# Edits to an antibody Fv against the tail assembly chaperone

Target, tail assembly chaperone: MAKLELDGREFDFNRVSTQDALKVKSAMMILANEKSSMQDYEKANQVLDDLAFKYLKVKNSDGNWLENIDEYAFSALFENEMAGIEIVAKFQERLKGFLNALPSFQTAEAKARLEK

Starting Fv, numbered sequentially along each chain: VH: EVQLVQSGAEVKKPGESLKISCKGSGYTFDWVAIAWVRQMPGKGLEWMGMILLVDSIIRYSPSFQGQVTISADKSITTAYLQWSSLKASDTAMYYCARTEYDIDYQREYWGQGTLVTVSS VL: DIVMTQTPLSSPVTLGQPASISCRSSQSVLLFESHNYLSWLQQRPGQPPRLLIYKASNRESGVPDRFSGSGAGTDFTLKISRVEAEDVGVYYCMQSAGRTPTFGGGTKVEIK

All structures and outcomes described here were predicted, and none was measured.

## Step 1: VH L52F + VH I57Q + VH Y101S + VL F32K

In the model, these edits appeared to leave the binder far worse at binding than the starting design, which remained the incumbent. VL F32 had rested against target F53, E71, F74, S75 and G84, VH Y101 against target D70 and Y72, and VH L52 against target L77. Losing two interface rings may have hurt, but the variant could not be placed reliably.

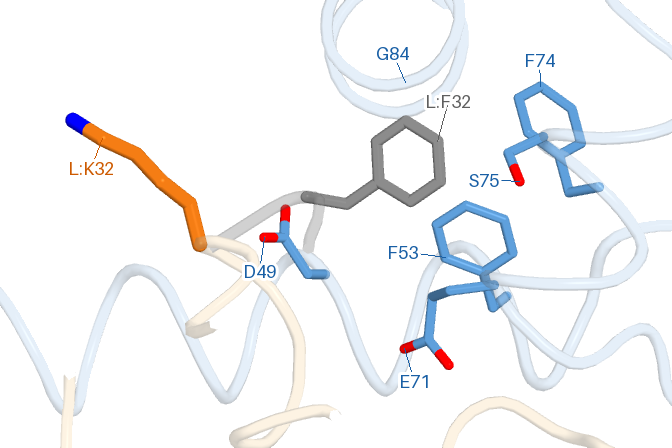
VL F32K overlaid on the incumbent's pose, with the old side chain gray, the new one orange, and target residues including F53 and F74 blue. These views use one predicted model apiece and draw its polar contacts as dashes; a bond that most other predictions lack is treated as absent in the text.

## Step 2: VL G98S

VL G98S was expected to raise affinity and was carried forward. The glycine had made no steady contact, and the serine only grazed target Y72. The benefit may have been indirect: VH I103 and VL R99 gained hydrogen bonds to the target backbone at N68 and F78, respectively, although VH R59 lost its bond to target S75.

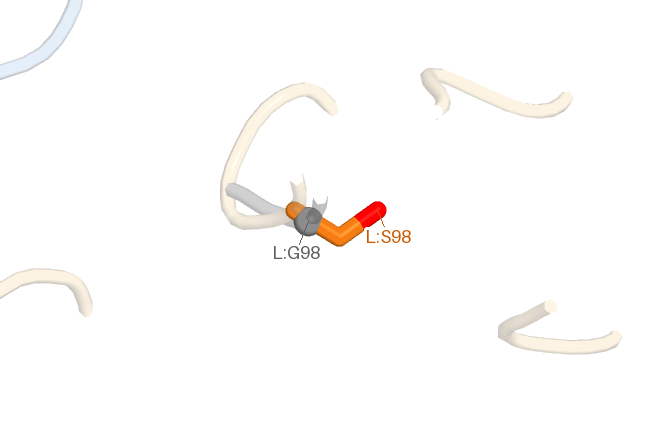
VL G98S, with no target residue near enough to draw.

## Step 3: VH D102S

After VH D102S, the binder was predicted to bind more loosely, and the edit was dropped. Both side chains only brushed target N68 and D70. However, VH I103 lost its backbone bond to target N68 and VL Y37 let go of target D70, suggesting that the aspartate helped position nearby residues.

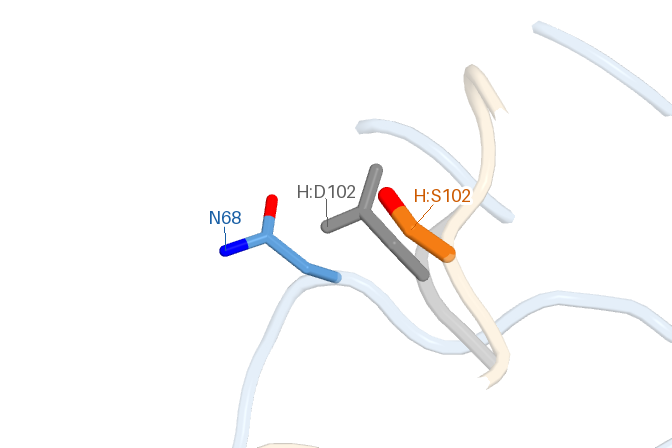
VH D102S beside target N68.

## Step 4: VL R99L

The modelled VL R99L variant engaged the target less strongly than the incumbent did. Arginine had formed a salt bridge with target E79 and hydrogen bonds to the backbone of target F78 and E79. Leucine merely lay against target S75, which probably could not replace those polar contacts.

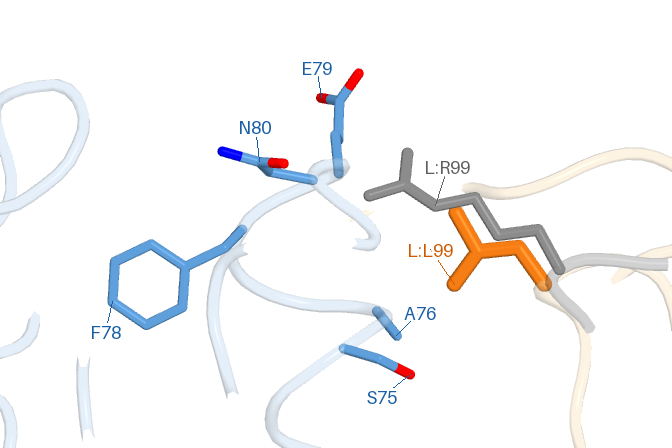
VL R99L with target S75, F78 and E79.

## Step 5: VH D55Y + VH R59Y + VL S34T + VL S98R

Introducing these edits gave a large decline in predicted binding. In CDR-H2, VH D55 had formed a salt bridge with target R9 and hydrogen bonds with target S61, while VH R59 had paired with target E79. Tyrosine could supply neither charge, but without a dependable structure the cause stayed uncertain.

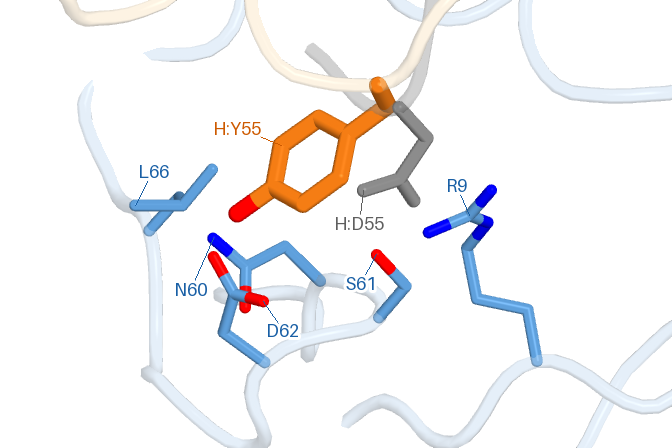
VH D55Y overlaid on the incumbent's pose, near target R9, N60 and S61.

## Step 6: VH F29G + VH D55P + VL L31N + VL P101E

With these edits, computed binding came out far weaker than for the incumbent. Target R9 again lost its acidic partner, and VL L31, which had lain against target E71 and Y72, became polar. Glycine and proline may also have disturbed the VH loops. No trustworthy pose emerged, and no single edit could be blamed.

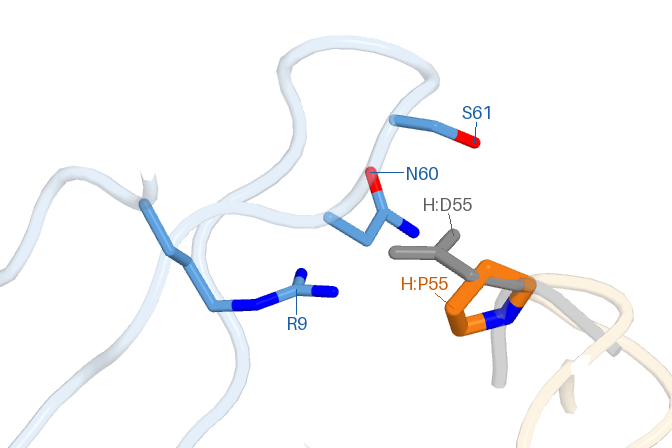
VH D55P overlaid on the incumbent's pose, near target R9, N60 and S61.

## Step 7: VL P101D

In the model, VL P101D appeared to improve binding, and it joined the incumbent. Proline in CDR-L3 had scarcely reached target Y72, whereas aspartate, a good partner for a tyrosine hydroxyl, hydrogen-bonded to it. VH M50 also settled against that tyrosine and VH I57 against target A76. VH R59 regained its bond to the target S75 backbone while giving up its salt bridge.

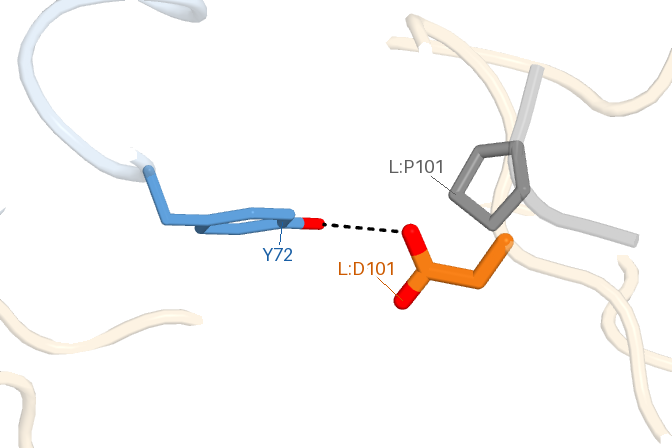
VL P101D beside target Y72.

## Step 8: VH I103L

VH I103L was expected to leave affinity about the same and was not kept. Isoleucine had touched target F53, K54 and N68, and leucine retained only N68. The lost packing apparently contributed little or was offset elsewhere.

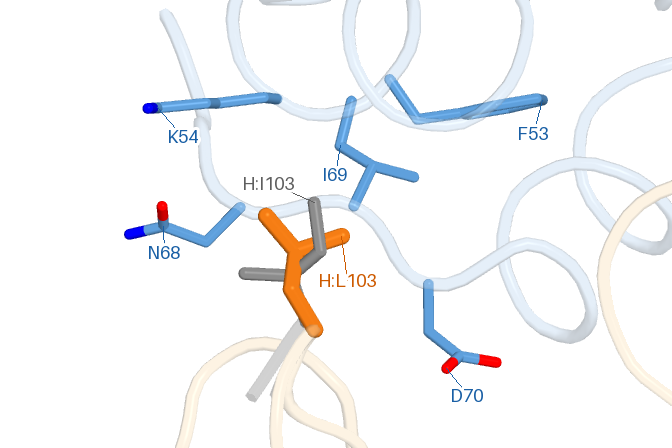
VH I103L with target F53, K54 and N68.

## Step 9: VH R59I

After VH R59I, the binder was predicted to bind far more loosely. Isoleucine still touched target A76 but could not donate arginine's hydrogen bond to the target S75 backbone. VH I57 also lost its packing, and VL R99 its bonds to the backbone of target F78 and E79, so VH R59 may have organized this whole patch.

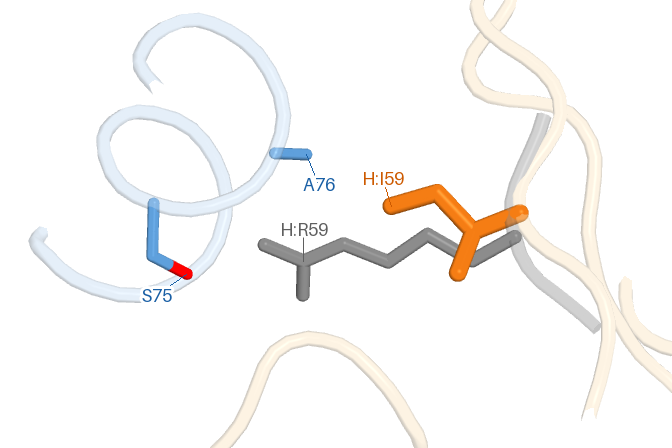
VH R59I with target S75 and A76.

## Step 10: VH M50D

The modelled VH M50D variant engaged the target less strongly than the incumbent did. Packing against target Y72 gave way to a hydrogen bond, and VH R59 moved from target S75 and A76 to that tyrosine. With VL D101 already bonded there, another carboxylate probably offered too little to repay these losses.

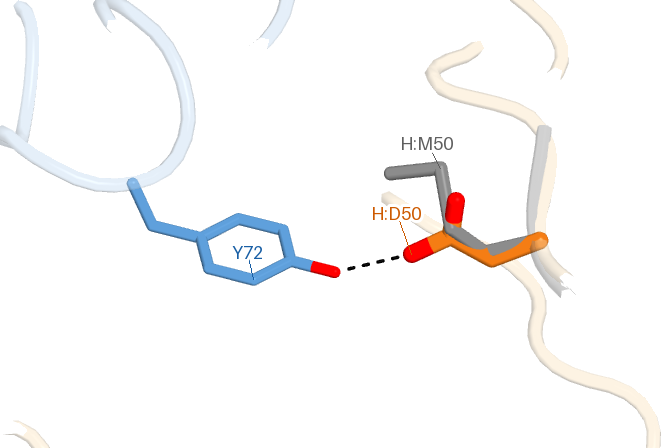
VH M50D beside target Y72.

## Step 11: VH I57V + VH Y105F + VL E33S + VL Y37R

Introducing these edits gave an improvement in predicted binding, and all were carried forward. VL R37 formed salt bridges with target D70 and E71, where tyrosine had made hydrogen bonds. VL S33 fitted against target N45 and D49 and bonded to D49 through its backbone, whereas glutamate had only skimmed them. VH V57 kept the contact with target A76, and VH F105 made no steady contact. A more positive CDR-L1 plausibly suited this acidic surface, though no edit was tested alone.

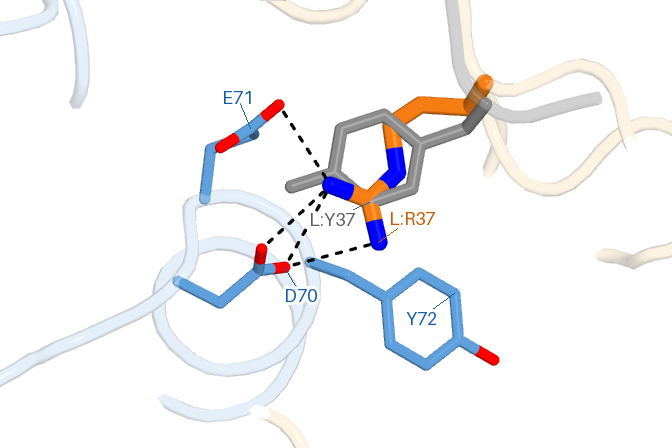
VL Y37R with target D70, E71 and Y72.

## Step 12: VH Y101W + VL L31W + VL F32Y + VL H35R

With these edits, computed binding came out far weaker than for the incumbent. VL W31 took over target F53, E71 and F74 from VL position 32, whose new tyrosine bonded to target D49. VL R35 gained salt bridges with target D50 and E71, and VH W101 kept its packing, but VH M50 lost target Y72. The added bulk may have distorted the fit despite the new polar contacts.

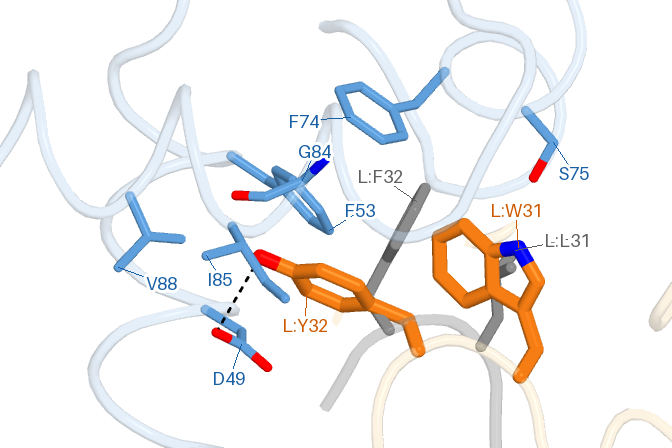
VL F32Y + VL L31W with target D49, F53, F74 and G84.

## Step 13: VH D102L + VL L31A + VL S33I + VL S96Y

In the model, these edits appeared to leave the binder much worse at binding. Alanine at VL 31 gave up leucine's packing against target E71 and Y72, while VL I33 reached target F53 and E71. VL F32, S34 and H35 each lost a contact with target E71, suggesting an unfavorable rearrangement of CDR-L1. The contacts of VH L102 and VL Y96 were unchanged, though either could have contributed.

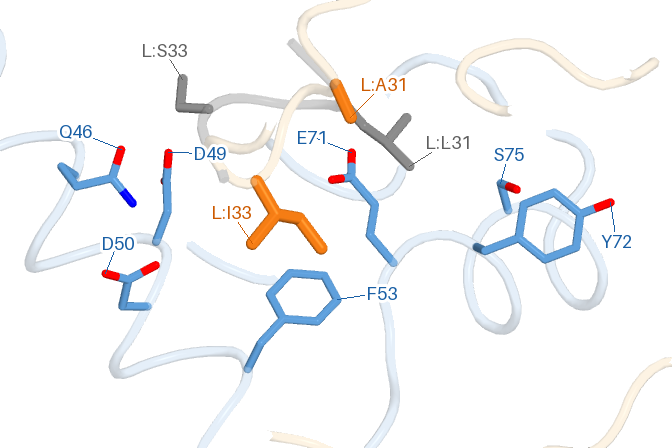
VL S33I + VL L31A with target D49, F53, E71 and Y72.

## Step 14: VH Y101L + VL S33R + VL R37K + VL D101N

These edits were expected to lower affinity and were dropped. VL K37 kept the salt bridges to target D70 and E71, VL N101 still bonded to target Y72, and VH L101 still lay against it. VL R33 even added a salt bridge to target D49. These contacts did not explain the decline, although VH V57 and R59 lost contacts with target A76 and S75, and VL L31 with target Y72.

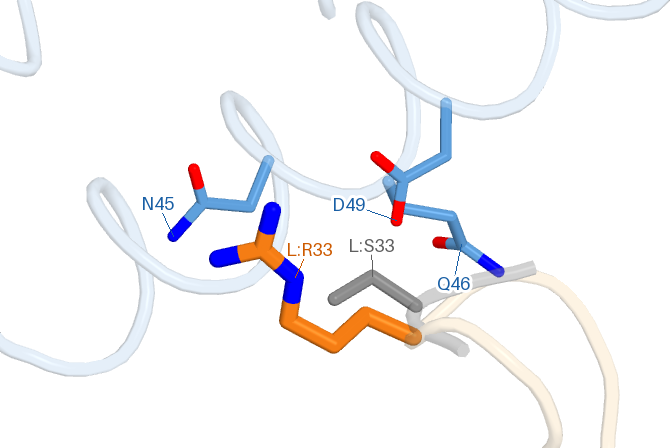
VL S33R with target N45, Q46 and D49.

## Step 15: VL S33F

After VL S33F, the binder was predicted to bind much as before, and serine was retained. Phenylalanine kept the packing against target N45 and the backbone bond to target D49. Because that bond needs no particular side chain, it may explain the tolerance.

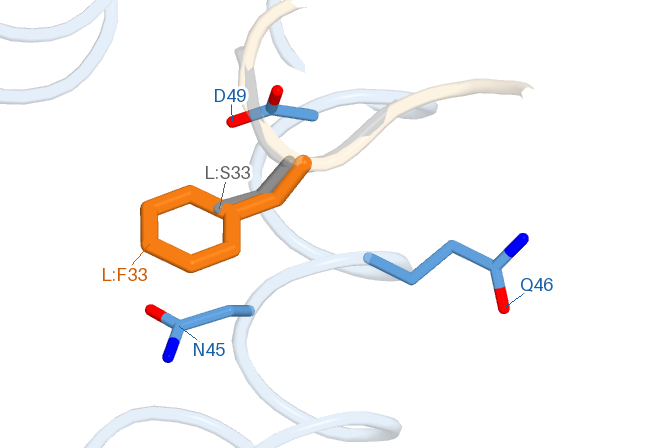
VL S33F with target N45, Q46 and D49.

## Step 16: VH W31A

The modelled VH W31A variant engaged the target about as strongly as the incumbent did and was not kept. Tryptophan had covered target V58, L66, I69, A73 and L77 and bonded to the target E67 backbone, while alanine touched only target I69. New backbone bonds from VH Y101 and I103 to target D70 and N68 may have compensated.

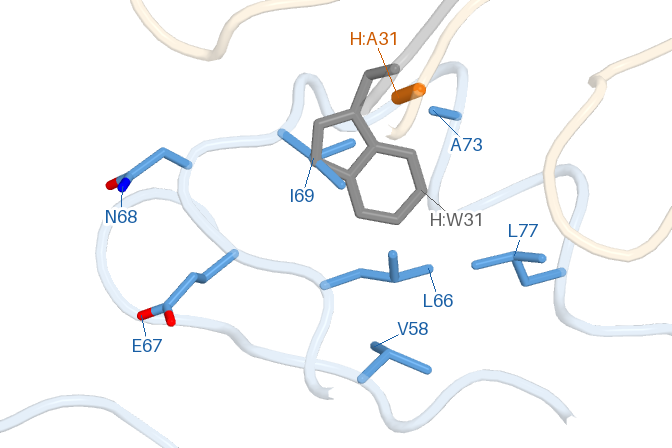
VH W31A with target V58, L66, I69, A73 and L77.

## The resulting design and what the predictions favored

The best design carried VH I57V + VH Y105F + VL E33S + VL Y37R + VL G98S + VL P101D. It was predicted to bind far better than the start, with a confidently modelled interface.

Final sequence: VH: EVQLVQSGAEVKKPGESLKISCKGSGYTFDWVAIAWVRQMPGKGLEWMGMILLVDSVIRYSPSFQGQVTISADKSITTAYLQWSSLKASDTAMYYCARTEYDIDFQREYWGQGTLVTVSS VL: DIVMTQTPLSSPVTLGQPASISCRSSQSVLLFSSHNRLSWLQQRPGQPPRLLIYKASNRESGVPDRFSGSGAGTDFTLKISRVEAEDVGVYYCMQSASRTDTFGGGTKVEIK

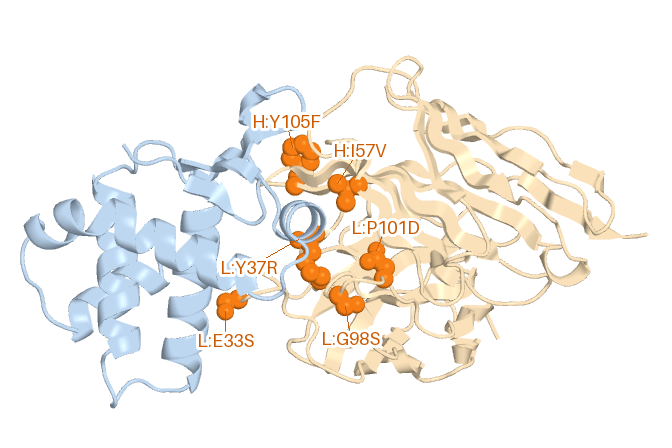
The whole final complex, with the target pale blue, the binder pale orange, and side chains that differ from the start as orange spheres.

The predictions favored a binder centered on target D70, E71 and Y72. The acids were met by the positive side chains of VL R37 and K55, and the tyrosine by a hydrogen-bond acceptor at VL 101, with VH M50, VH Y101 and VL L31 packed around it. Single edits supported arginine at VH 59, aspartate at VH 102 and serine at VL 98. They also supported arginine at VL 99, although its contacts did not persist in the final interface.

Combined edits suggested, less directly, keeping phenylalanine at VL 32 against target F53 and F74, aspartate at VH 55 opposite target R9, and an uncharged residue at VL 33. VH 31, VH 103 and VL 33 each tolerated a substitution despite touching the target. The predictions argued against replacing the backbone-binding arginines with aliphatic residues, placing a second acid beside target Y72, or crowding CDR-L1 with several larger side chains at once.